# Side-chain swaps in a minibinder against a DUF4265 protein

The target is a DUF4265 domain-containing protein from Micromonosporaceae, or possibly one domain of it: MTEPTYVVHSEPAGWPAPLRKAYVSVEHKLPGHVEELWLSDLGEGLARIVCVPFWTDGLARHDVVALDPAGGPIRVHERSGHRVLRVLFTPTAPTGLTEALVPVAEFDGIPHEHWGDRFIVFDIAPSTDPQGLVYSLDKLKAEGHLFWEWGD

The starting design is a 91-residue minibinder: SEEEERELERAKEAFRATVDRQKEIVEEAEEDPEGDNEEALEELRELRERAYELAQRIVELGGMDEELIDRHLEMSMDANSFEEKQRRRAQ

The site combines a loop, E27 to P31, with a nonpolar patch around W55, L88 and F147, bordered by charged residues such as R118, K141 and E149. The binder lays helix 2 against the loop and helix 3 across both loop and patch. All structures and binding effects here, however plausible, are computed rather than measured.

## Round 1: V59→F + D78→R

The predicted effect of V59→F + D78→R on binding is unfavorable. Originally, V59 in helix 2 rests on target P31, while D78 in helix 3 forms a salt bridge with target K141 and lies against F147. The variant has no reliable pose. Placing a positive arginine near that lysine is a plausible cause, although the phenylalanine may contribute.

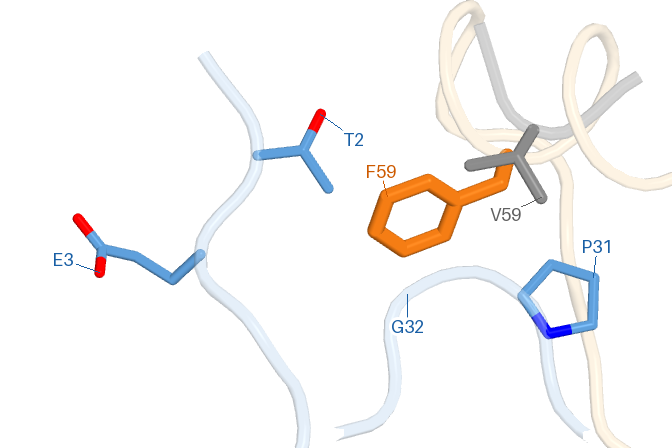
V59→F near target P31 and G32, with the old side chain gray, the new one orange and target residues blue. Each close-up shows one of several predicted models, with close polar atoms joined by dashes; some don't hold up in repeat predictions, and the text doesn't count them.

## Round 2: D70→N + L73→E

Variant D70→N + L73→E is predicted to be strongly affinity-lowering. In helix 3, D70 pairs with target R118, and L73 nestles among target K29, L30, W55 and L88. Asparagine removes the first charge, while glutamate brings a charge into largely nonpolar surroundings. Either could explain why the variant cannot be placed with confidence.

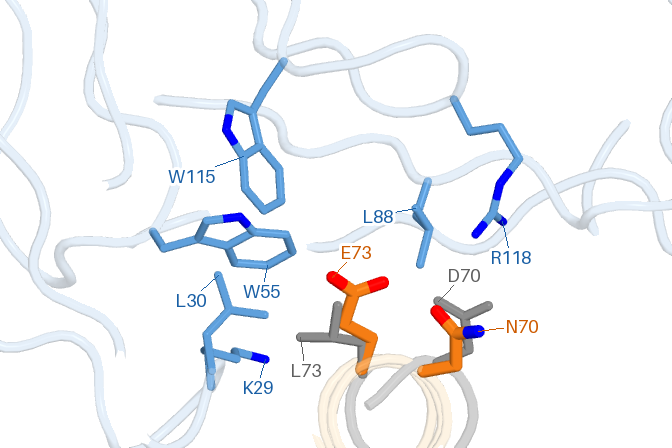
L73→E + D70→N, laid onto the earlier design's pose, with target K29, L30, W55, L88 and R118.

## Round 3: S76→D + A79→F

Introduced into this binder, S76→D + A79→F is a large predicted setback. S76 hydrogen-bonds to target K29, whereas its helix 3 neighbor A79 has no lasting contact. Aspartate might seem a good partner for lysine, but no dependable pose emerges. It may fit poorly where the small serine sits, or the added ring may interfere.

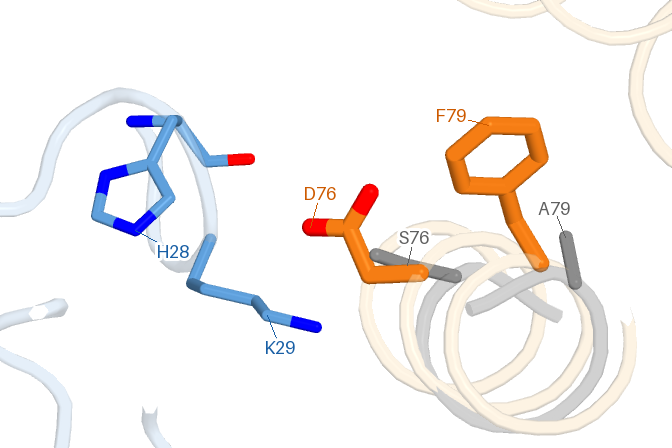
S76→D + A79→F, laid onto the earlier design's pose, beside target H28 and K29.

## Round 4: L73→F + E84→D

Against the target, L73→F + E84→D is modelled to perform far worse than the best design so far, and its placement is uncertain. E84, farther along helix 3, has no regular partner to lose, so suspicion falls on position 73. Phenylalanine is nonpolar like leucine, but its rigid ring may not fit between target L30, W55 and L88.

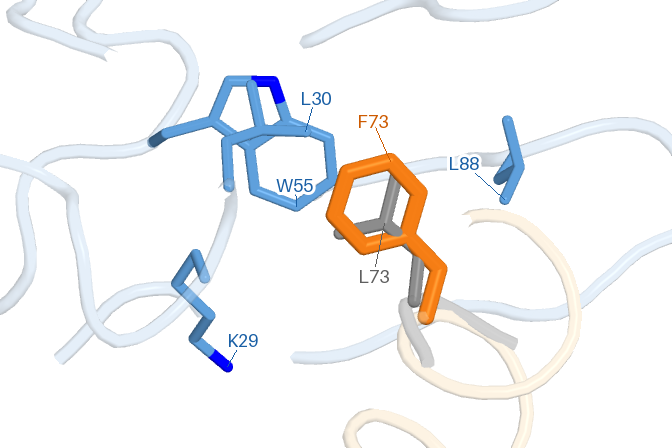
L73→F among target K29, L30, W55 and L88.

## Round 5: D78→F + R88→K

The computed effect of D78→F + R88→K on binding is unfavorable. F78 keeps the contact with target F147 but cannot form the salt bridge to K141. Near the end of helix 3, binder R88 sits close to the like-charged target R83, and lysine makes no lasting contact there. Any relief from repulsion seems too small to repay the lost bridge.

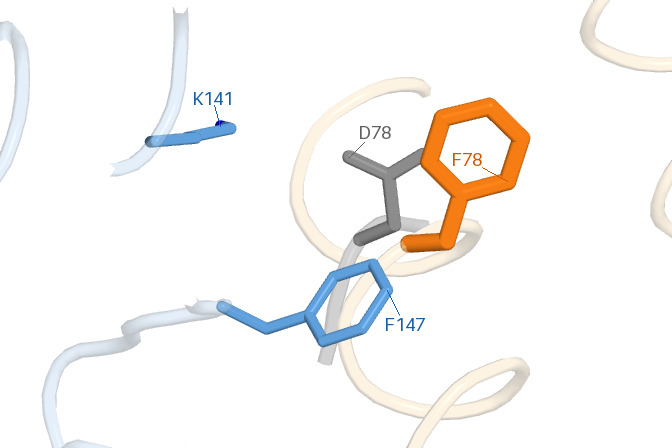
D78→F beside target K141 and F147.

## Round 6: D70→P + N80→M

Variant D70→P + N80→M is expected to lower affinity sharply, and it yields no trustworthy pose. Proline cannot pair with target R118 and tends to disrupt helices. Methionine cannot replace the hydrogen bond from N80, also in helix 3, to target E149. The two losses cannot be separated.

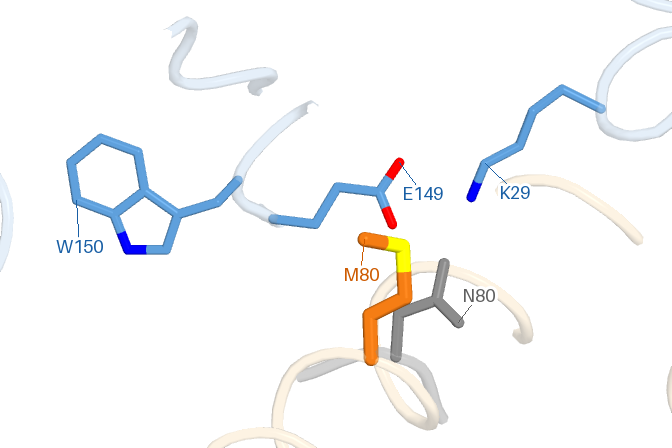
N80→M, laid onto the earlier design's pose, near target K29, E149 and W150.

## Round 7: D70→E + N80→I

In this binder, D70→E + N80→I is a major predicted setback, again without a credible pose. Glutamate preserves the charge facing target R118, though with a longer reach. Isoleucine removes the hydrogen bond to target E149. Since the swap at 70 is conservative, the result hints that position 80 needs a polar group.

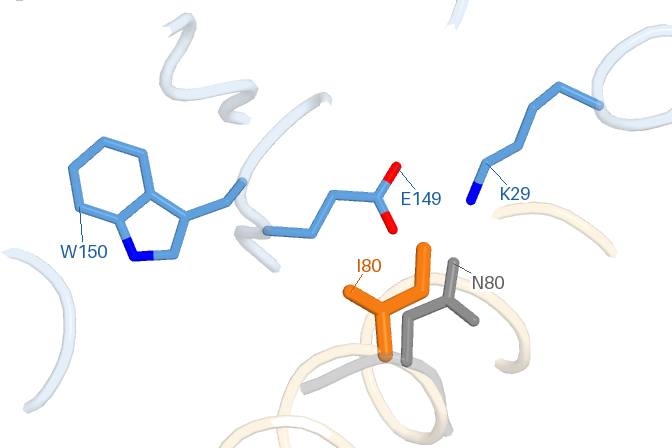
N80→I, laid onto the earlier design's pose, near target K29, E149 and W150.

## Round 8: A55→M + E84→D

The A55→M + E84→D variant is predicted to perform far better than the starting design, and it becomes the best design so far. Position 55 in helix 2 still meets target P31, but methionine offers the proline ring more nonpolar surface than alanine does. D84 just grazes target W150. Elsewhere, binder K85 gains a salt bridge to target D138, while binder Y52 loses contact with target E27. Fuller packing and the new bridge may both help, and neither swap can take sole credit.

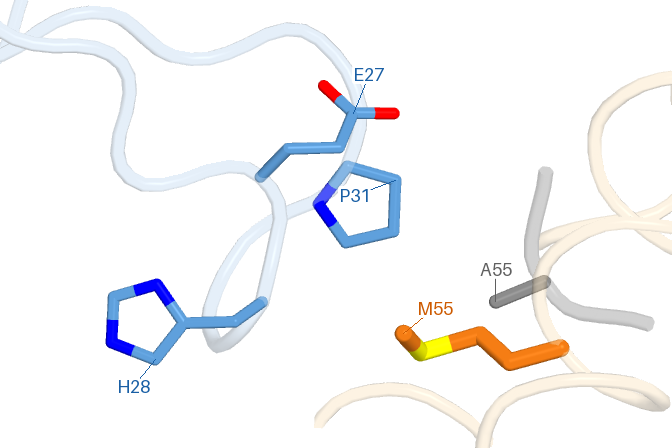
A55→M beside target E27, H28 and P31.

## Round 9: H72→F + N80→V

The modelled effect of H72→F + N80→V on binding is strongly unfavorable. H72 in helix 3 hydrogen-bonds to the backbone of target H28 and leans on K29, while N80 bonds to and rests against target E149. Neither replacement side chain can form hydrogen bonds, which probably explains why no convincing pose remains.

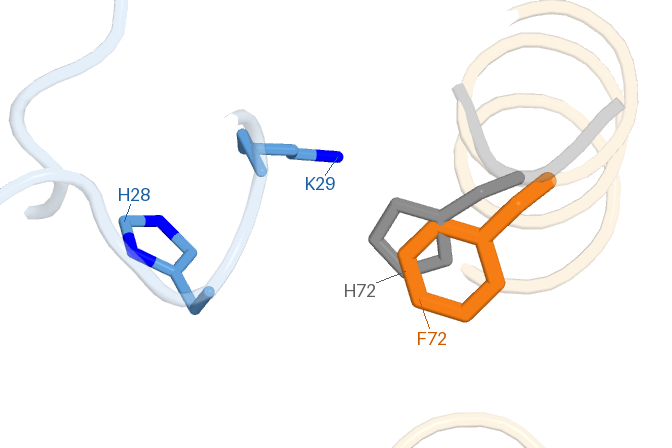
H72→F, laid onto the earlier design's pose, beside target H28 and K29.

## Round 10: M55→A + D78→E

Variant M55→A + D78→E is predicted to lower affinity greatly. Alanine still touches target P31, and binder Y52 regains target E27, but the bridge from binder K85 to target D138 disappears. E78, despite keeping its charge, loses target K141 and only skims F147. The result fits a benefit from methionine at 55, a need for aspartate's shorter reach at 78, or both.

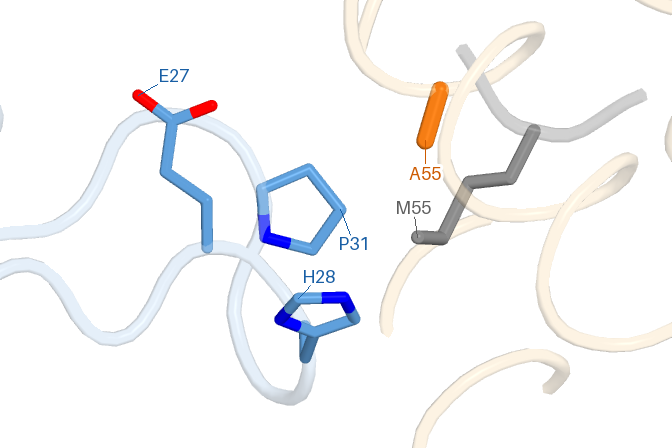
M55→A beside target E27, H28 and P31.

## Round 11: I69→V + R88→P

Introduced together, I69→V + R88→P are a neutral change for predicted binding, and they are not kept. Valine at 69 in helix 3 brushes target L30 as lightly as isoleucine does. Proline removes the positive charge near target R83, but binder R89 moves close instead, so the repulsion may simply be relocated.

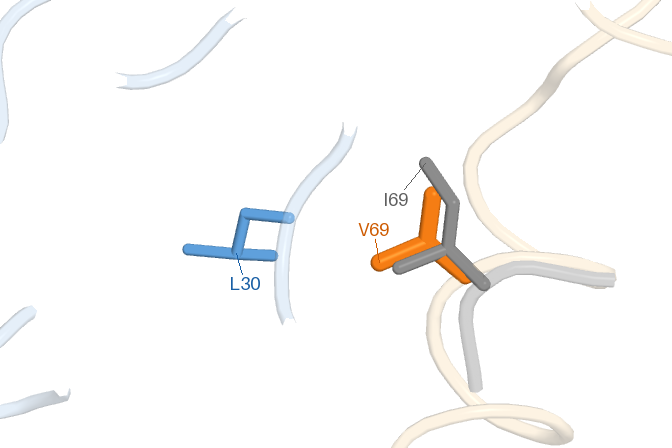
I69→V near target L30.

## Round 12: G35→A + V59→Y

Against the target, G35→A + V59→Y is computed to outperform the best design so far, and both swaps are carried forward. Tyrosine extends the contact at 59 from target P31 to G32, and binder Q56 gains a hydrogen bond to the backbone of target E27. Loop position 35 stays clear of the target, so the tyrosine is the likelier contributor, though alanine could stiffen the binder. An aromatic ring evidently can fit at 59, which casts more suspicion on D78→R in round 1.

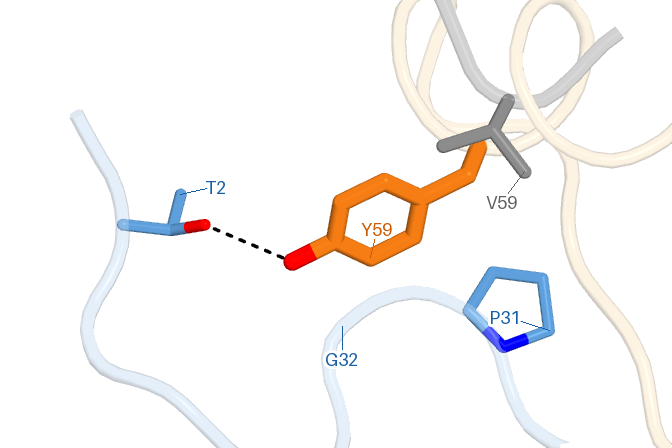
V59→Y near target T2, P31 and G32.

## Round 13: D70→Y + M77→I

The predicted effect of D70→Y + M77→I on binding is unfavorable. Y70 trades the salt bridge for packing against target L88 and R118. M77 in helix 3 spans target W55, R86 to L88 and F147 to E149, and the shorter, branched isoleucine loses R86 and V87. Along the target loop, binder Y52 replaces Q56 at the E27 backbone, and binder H72 shifts its hydrogen bond from H28 to K29. The lost bridge and reduced reach may both cost.

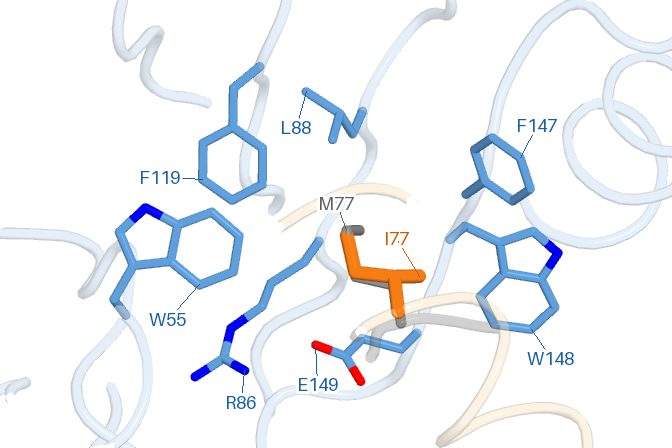
M77→I among target W55, R86, L88, F147 and E149.

## Round 14: E9→A + I69→F

Variant E9→A + I69→F is predicted to be affinity-lowering. Position 9 in helix 1 is off the interface throughout. F69 turns a glancing touch on target L30 into packing with L30, P31 and H33. Binder R88 leaves target R83, but binder R48 approaches the like-charged target K29. That repulsion may offset the added packing, though the contacts give no clear explanation.

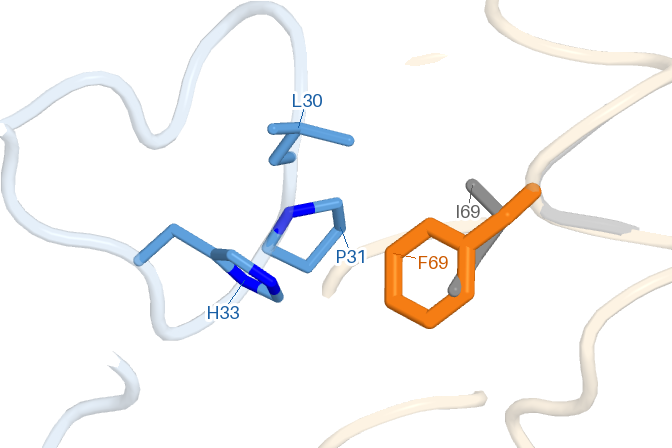
I69→F beside target L30, P31 and H33.

## Round 15: Y52→L + M77→I

In this binder, Y52→L + M77→I is a predicted setback. Leucine in helix 2 keeps the tyrosine's contact with target H28, while I77 again misses target R86 and V87. Binder H72 moves its hydrogen bond to the target K29 backbone, both H72 and L73 stop packing against that lysine, and binder R48 draws near it. The similarities to round 13 suggest that isoleucine seats helix 3 less well.

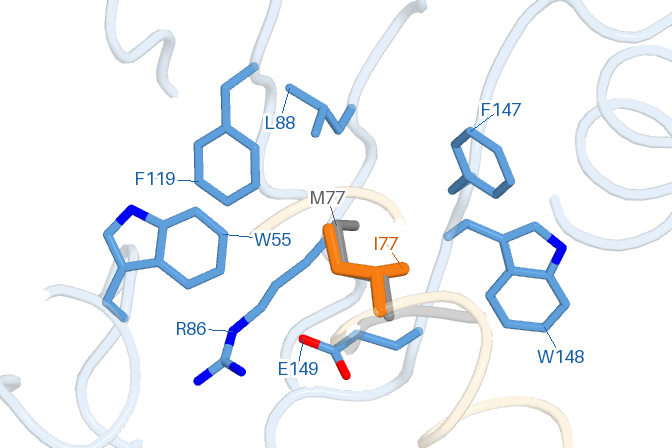
M77→I with target W55, R86, L88, F147 and E149.

## Round 16: H72→F + M77→F

The H72→F + M77→F variant is modelled to perform far worse than the best design so far. F72 loses the hydrogen bond to target H28 and hardly meets K29. F77 reaches target F119 but gives up R86 and V87. Binder L73 and S76 also lose target K29, while binder Y52 and Q56 gain contact with target P31 and Y52 takes over the E27 backbone bond. The rings appear to loosen helix 3's hold on the loop.

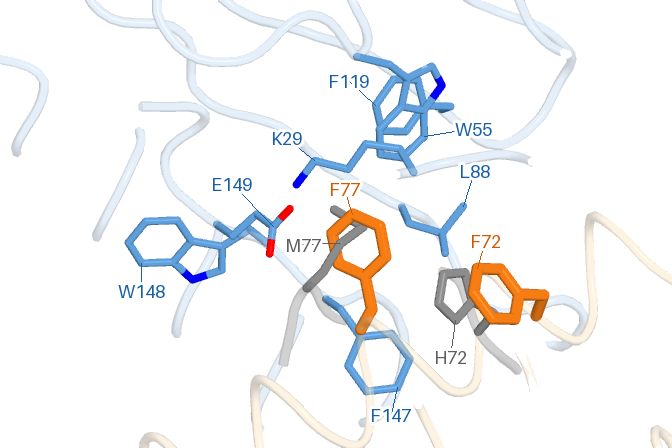
M77→F + H72→F with target K29, W55, L88, F119 and F147.

## The final design

The best design overall comes from round 12 and carries G35→A + A55→M + V59→Y + E84→D. Its interface is confidently modelled, and its predicted binding is far better than that of the start.

Its sequence is: SEEEERELERAKEAFRATVDRQKEIVEEAEEDPEADNEEALEELRELRERAYELMQRIYELGGMDEELIDRHLEMSMDANSFEDKQRRRAQ

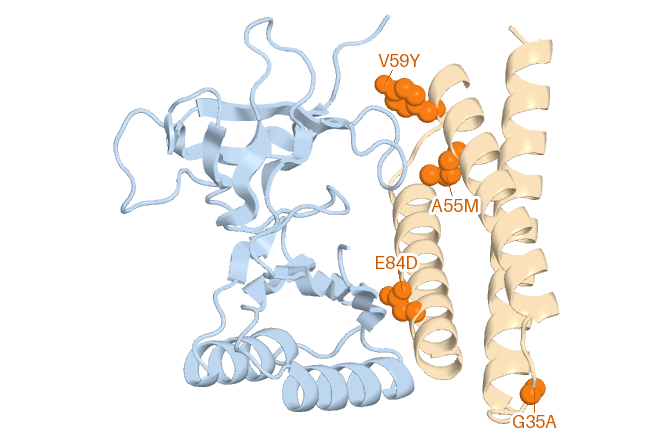
The final complex, with the target pale blue, the binder pale orange and side chains that differ from the start as orange spheres.

## What this target wants from a binder

Because every round pairs two swaps, these preferences are inferences. The predictions favor a nonpolar core on helix 3, with leucine at 73 against target L30, W55 and L88, and flexible methionine at 77 reaching across to target R86, V87 and F147. On helix 2, they favor substantial side chains over target P31 and G32, namely methionine at 55 and tyrosine at 59.

Around this core, the models prefer precisely placed polar groups. Binder D70 and D78 pair with target R118 and K141, while binder H72, S76 and N80 hydrogen-bond to the target's H28 backbone, K29 and E149, respectively.

The predictions argue against charge at 73, rings at 73 or 77, branching at 77, and nonpolar replacements for the polar anchors. Even variants that keep the charge at 70 or 78 but lengthen the side chain fare poorly. Extra packing is not enough by itself, and the favored designs add it while leaving the helix 3 anchors in place.